The target is an HTH AraC/XylS-type domain-containing protein from Acinetobacter.

Target sequence: MDFIELRLDYLHQHPADQSSLQQLAERVNLTERTLARYSQKELGMSLHEWRQRLKVMQAMSLLNAAHSVESIAFDLGYANASAFINMFKRWMGSTPDQFRKRYTVNE

Starting minibinder: MKKFNFTKEELEKLRDTFEFVKQAFKRYVRRGRLKLAYSAFKGLVILAGLDEEFYKESLKFLKEVKENADEEAKKEIKKMIKELKKKVESQ

All structures and changes in binding described here are predicted, not measured.

## Variant 1: F6I and L50I

On making the edits F6I and L50I, predicted binding goes up. Binder loop position 6 trades its contact with target R102 for one with Y103, while position 50 in helix 2 still rests against target F99 and Y103. Gathering branched hydrocarbon around these rings may help, though neither edit can be credited alone. This variant becomes the parent, the design on which further edits are made.

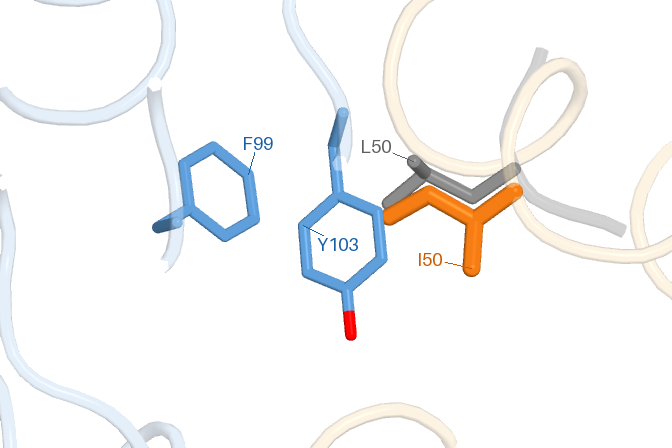
L50I beside target F99 and Y103, with the old side chain gray, the new one orange and target residues blue. Here and below, any dashes link polar atoms that lie close in one sampled model; only those that persist from model to model count as bonds in the text.

## Variant 2: T17Q

With T17Q in place, predicted binding rises. In helix 1, threonine lies against target M60 and M92. Glutamine keeps M92, exchanges M60 for V56, and hydrogen-bonds to the backbone and side chain of target R53. Its longer reach probably lets it satisfy polar groups that threonine cannot. The edit is carried into the new parent.

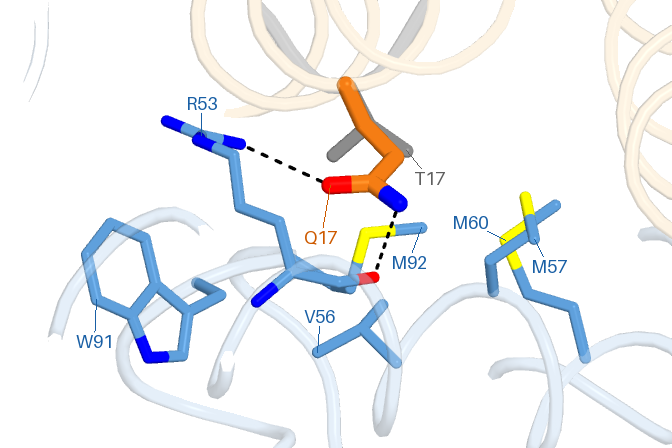
T17Q among target R53, V56, M60 and M92.

## Variant 3: F4Y

If the binder is given F4Y, it is expected to bind no differently. The loop phenylalanine touches target R102 and Y103, whereas tyrosine keeps only R102, and its hydroxyl finds no partner on the target. The parent is retained.

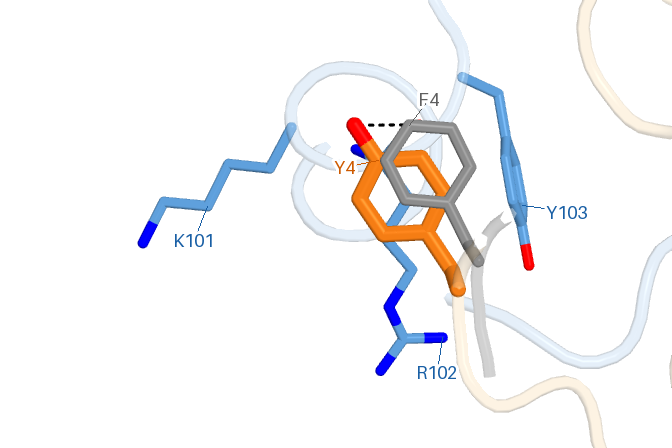
F4Y near target K101, R102 and Y103.

## Variant 4: G43A

For G43A, the computed verdict on binding is neutral. Glycine in helix 2 only grazes target M60 and S61. Alanine sets a methyl group against M60, apparently too small an addition to matter, and the edit is not kept.

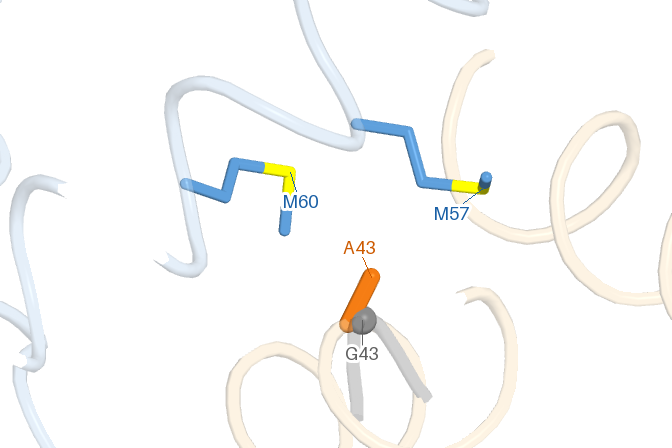
G43A beside target M57 and M60.

## Variant 5: Q23M

Once Q23M is made, the binder is predicted to grip about as tightly as the parent. Methionine preserves this helix 1 contact with target W50 but cannot repeat glutamine's hydrogen bond to the backbone of target L43. That bond seems dispensable, although glutamine stays.

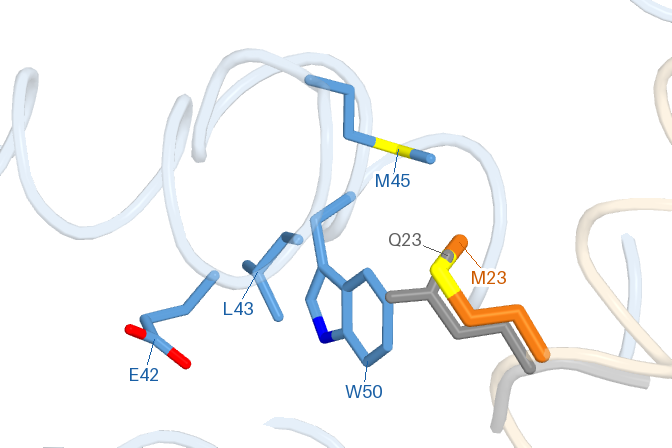
Q23M with target L43, M45 and W50.

## Variant 6: Q17D and R33K

After Q17D and R33K, the binder shows a large loss in predicted affinity. Aspartate forms a salt bridge with target R53 but gives up glutamine's hydrogen bonds and its contact with target V56. In the binder's loop, lysine loses arginine's salt bridge to target D9. Either edit could be responsible, and the new charge pair evidently does not compensate. Both are discarded.

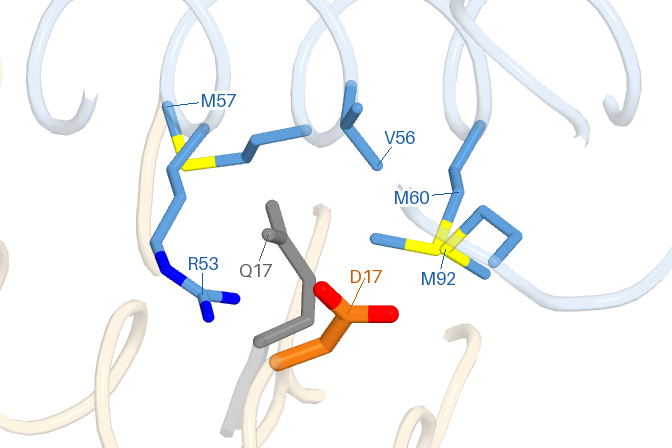
Q17D among target R53, V56 and M92.

## Variant 7: D16Y and S39Q

On making D16Y and S39Q, predicted binding stays put. Position 16 in helix 1 hardly reaches target R53 with either side chain. In helix 2, glutamine loses serine's hydrogen bond to target H12, at no evident net cost. The parent is unchanged.

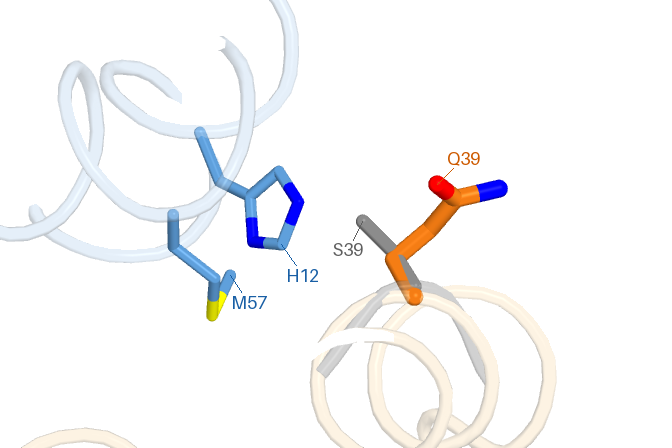
S39Q near target H12 and M57.

## Variant 8: E10S and R30F

With E10S and R30F in place, modelled binding stays level. These helix 1 edits remove, respectively, salt bridges to target R102 and E5, and serine also loses a hydrogen bond to target Y103. Such pairings may contribute little because water competes for them. Neither edit is kept.

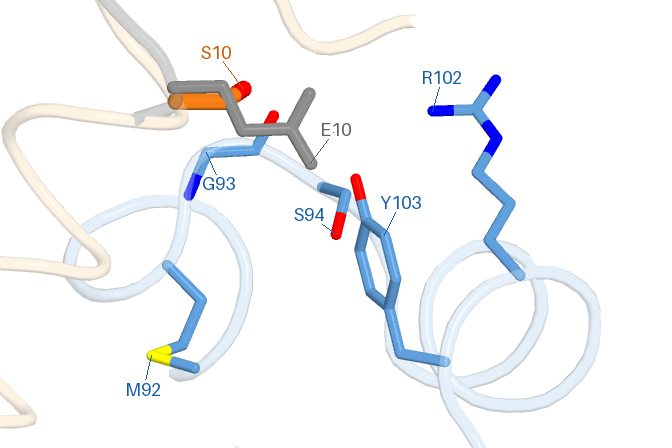
E10S with target M92, G93, R102 and Y103.

## Variant 9: A40I and Q91L

Given A40I and Q91L, the binder is expected to bind much as before. Isoleucine in helix 2 adds target H12 to alanine's contact with M57, but binder F20 and V21 lose M57, so the changes may cancel. The binder's terminal residue touches target V105 either way. The parent stands.

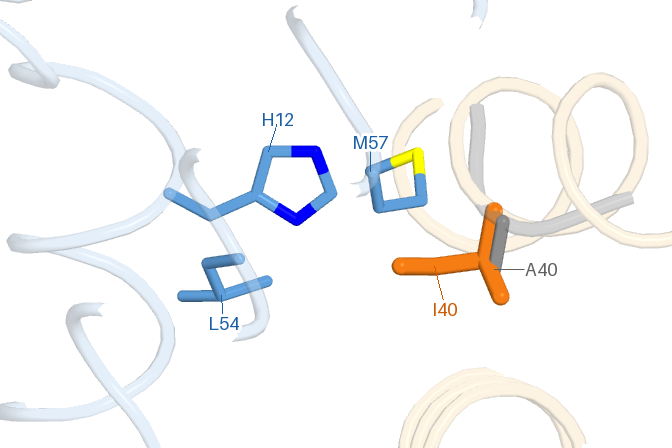
A40I among target H12, L54 and M57.

## Variant 10: D16S

For D16S, the predicted effect on binding is neutral. Serine, like aspartate, merely brushes target R53, so there is little to gain or lose. Aspartate remains.

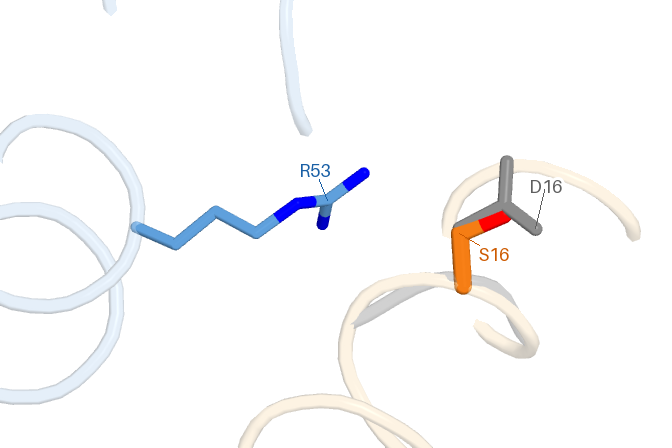
D16S near target R53.

## Variant 11: I6M and F20D

Once I6M and F20D are made, the binder is predicted to grip far more loosely than the parent. Phenylalanine in helix 1 nestles among target M45, W50, R53, L54 and M57. Aspartate retains only R53, with which it forms a salt bridge. Binder position 6 also loses target Y103, and the whole binder shifts. Putting a charge into a largely hydrophobic patch is the likelier cause, though it is not tested alone. Both edits are dropped.

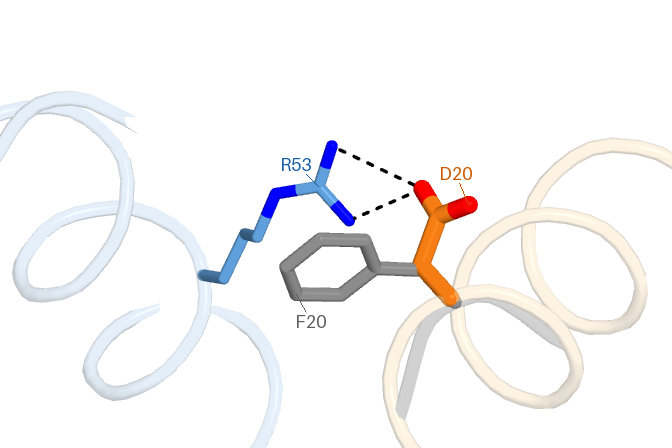
F20D beside target R53, with the old binder laid onto the new pose.

## Variant 12: R27Y

After R27Y, the binder shows a loss in computed affinity. Arginine in helix 1 forms a salt bridge with target E5, hydrogen-bonds to the E42 backbone and lies along L43 and W50. Tyrosine simply leans on target E5 and L8. The site appears to prefer a long, positively charged hydrogen-bond donor, and arginine stays.

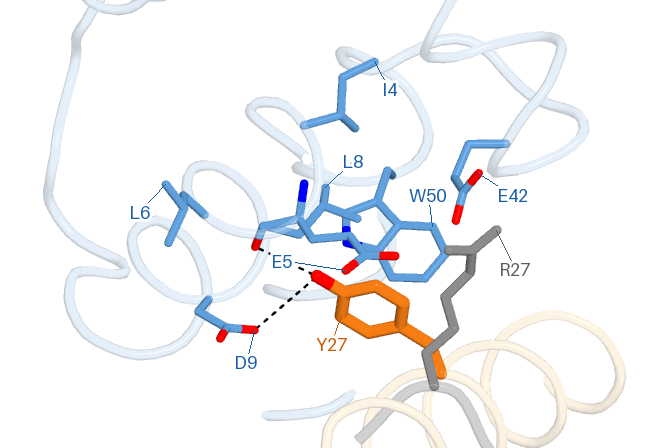
R27Y among target E5, L8, E42 and W50.

## Variant 13: R30Q

On making R30Q, predicted binding holds steady. Glutamine gives up the salt bridge to target E5, as phenylalanine does in variant 8. Binder R27 also pairs with E5, which may make this arginine redundant. The edit is not adopted.

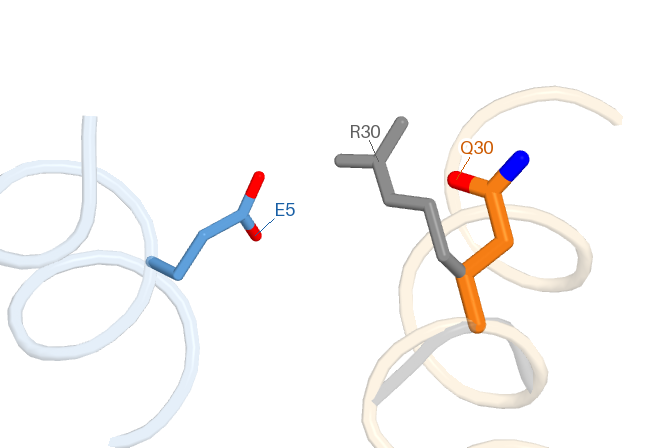
R30Q near target E5.

## Variant 14: K35D and I50L

With K35D and I50L in place, computed binding stays level. Position 35 in helix 2 goes from no lasting contact to a glancing one with target Q13. Leucine keeps target F99 and Y103 and adds R102, while binder F4 and I6 lose Y103. Either aliphatic residue seems acceptable at position 50, hinting that F6I matters more in variant 1. The parent is retained.

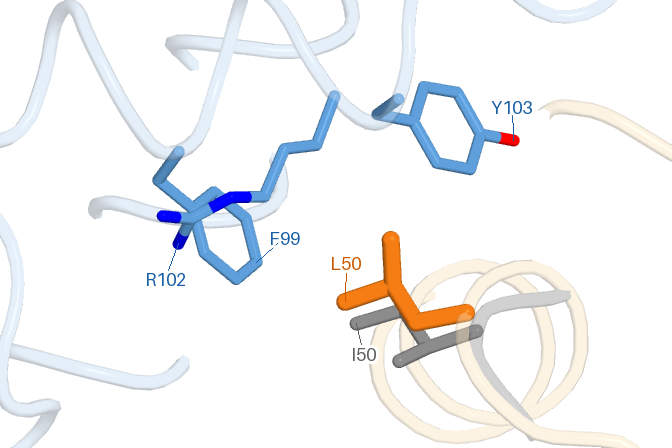
I50L beside target F99, R102 and Y103.

## Variant 15: E10R and A40F

If the binder receives E10R and A40F, it is expected to bind no differently. Arginine replaces the salt bridge to target R102 with a close approach of like charges. Phenylalanine reaches target H12 and L54 as well as M57, but binder F20 and V21 again lose M57. Gains and losses may balance, and neither edit is carried forward.

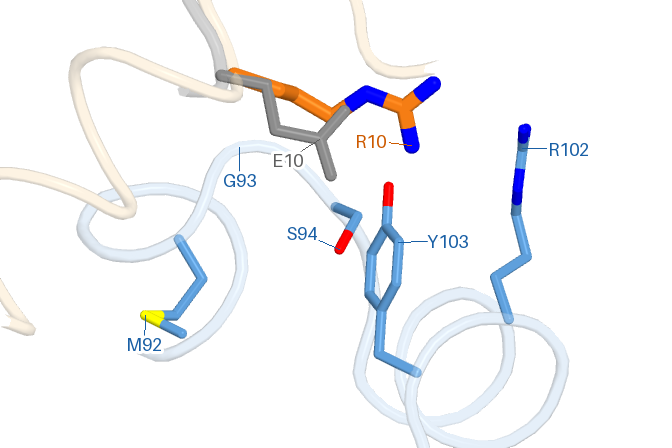
E10R with target G93, R102 and Y103.

## Variant 16: K13N

For K13N, the modelled verdict on binding is neutral. Lysine in helix 1 hydrogen-bonds to the backbone of target R90 and runs along W91, M92 and G93, whereas asparagine reaches only M92. The contacts do not explain why this costs so little. Lysine remains.

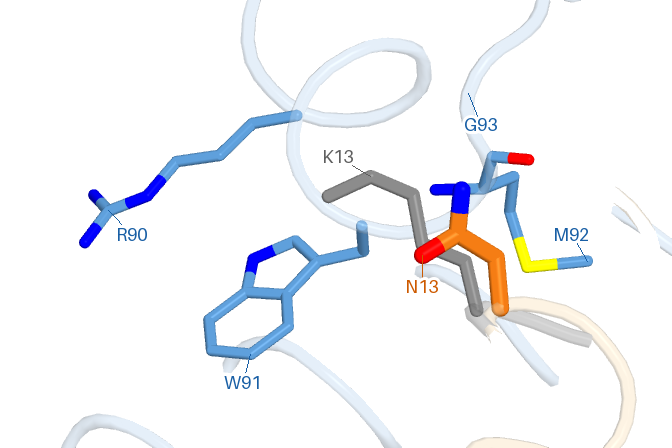
K13N beside target R90, W91, M92 and G93.

## Variant 17: D16N

Once D16N is made, the predicted grip is about as tight as the parent's. Asparagine, like aspartate, sits at the fringe of target R53, again suggesting that this position is peripheral. The edit is set aside.

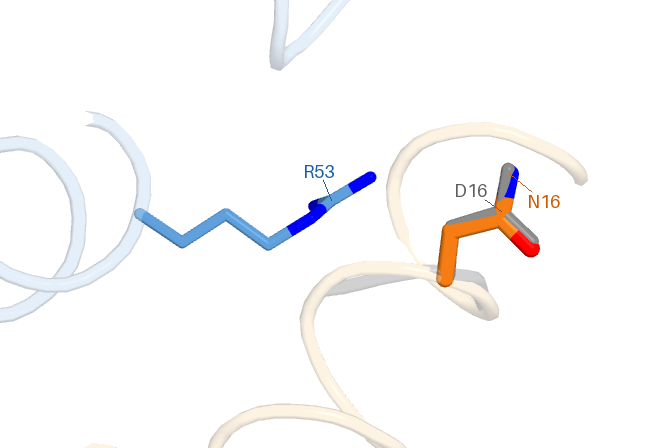
D16N near target R53.

## Variant 18: Q17T and I50L

After Q17T and I50L, the binder shows a loss in predicted affinity. Threonine returns to target M60 and forfeits the contact with V56 and the hydrogen bonds to R53. Leucine again adds target R102. Since I50L is tolerated in variant 14 and T17Q helps alone, losing glutamine is the probable cause. Both reversions are rejected.

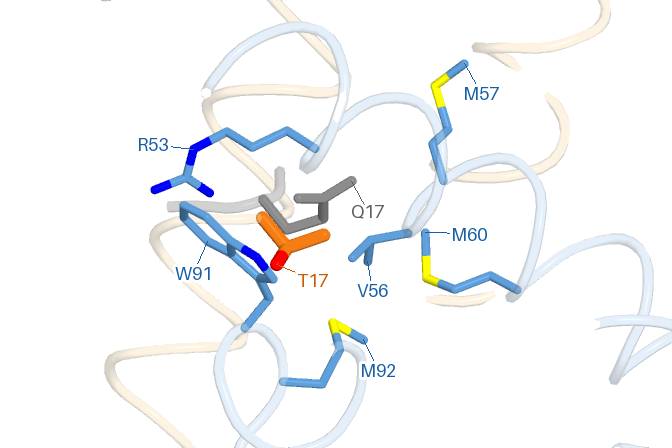
Q17T among target R53, V56, M60 and M92.

## Variant 19: K13R and L36M

On making K13R and L36M, predicted binding stays put. Arginine preserves lysine's hydrogen bond to the backbone of target R90. Methionine in helix 2 keeps target D9 and H12 and adds Q13, although binder S39 loses its bond to H12. These conservative replacements seem to do much the same jobs, and the parent stands.

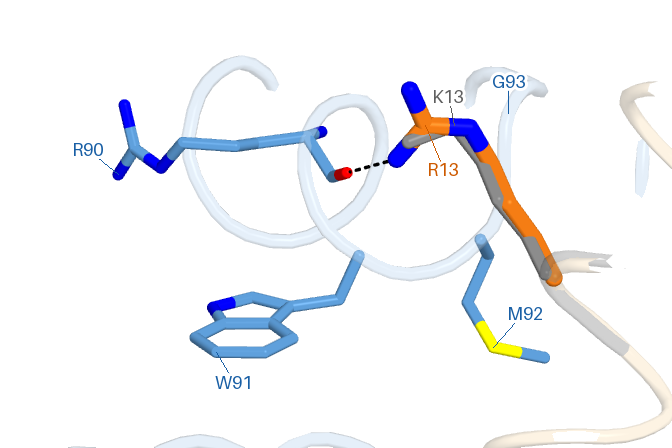
K13R beside target R90, W91, M92 and G93.

## What the target wants

The best design is variant 2, which carries F6I, T17Q and L50I and is predicted to bind far better than the starting minibinder.

Final sequence: MKKFNITKEELEKLRDQFEFVKQAFKRYVRRGRLKLAYSAFKGLVILAGIDEEFYKESLKFLKEVKENADEEAKKEIKKMIKELKKKVESQ

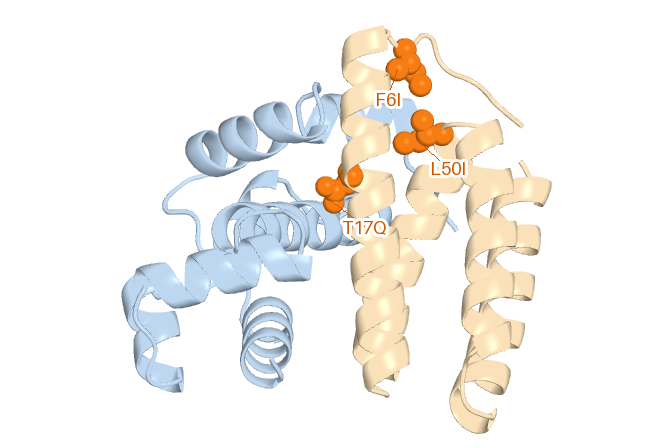
The final complex, with the target pale blue, the binder pale orange and side chains that differ from the start shown as orange spheres.

The predictions favor an interface carried by binder helix 1. Position 17 does best with glutamine, whose amide reaches target R53. Position 27 prefers arginine, which links target E5 to the E42 backbone. Position 20 appears to need a large hydrophobic side chain for the patch around target W50, L54 and M57. That inference rests on paired edits, as does the case for isoleucine at position 6 and an aliphatic residue at 50 beside target Y103, and for arginine at 33 opposite target D9.

The predictions argue against shortening binder residue 17, putting tyrosine at 27, or trading a close fit at 17 or 20 for an aspartate salt bridge. Binder positions 10, 13, 16, 23 and 30 tolerate the replacements tried, and extra bulk at 40 or 43 brings no predicted gain in binding.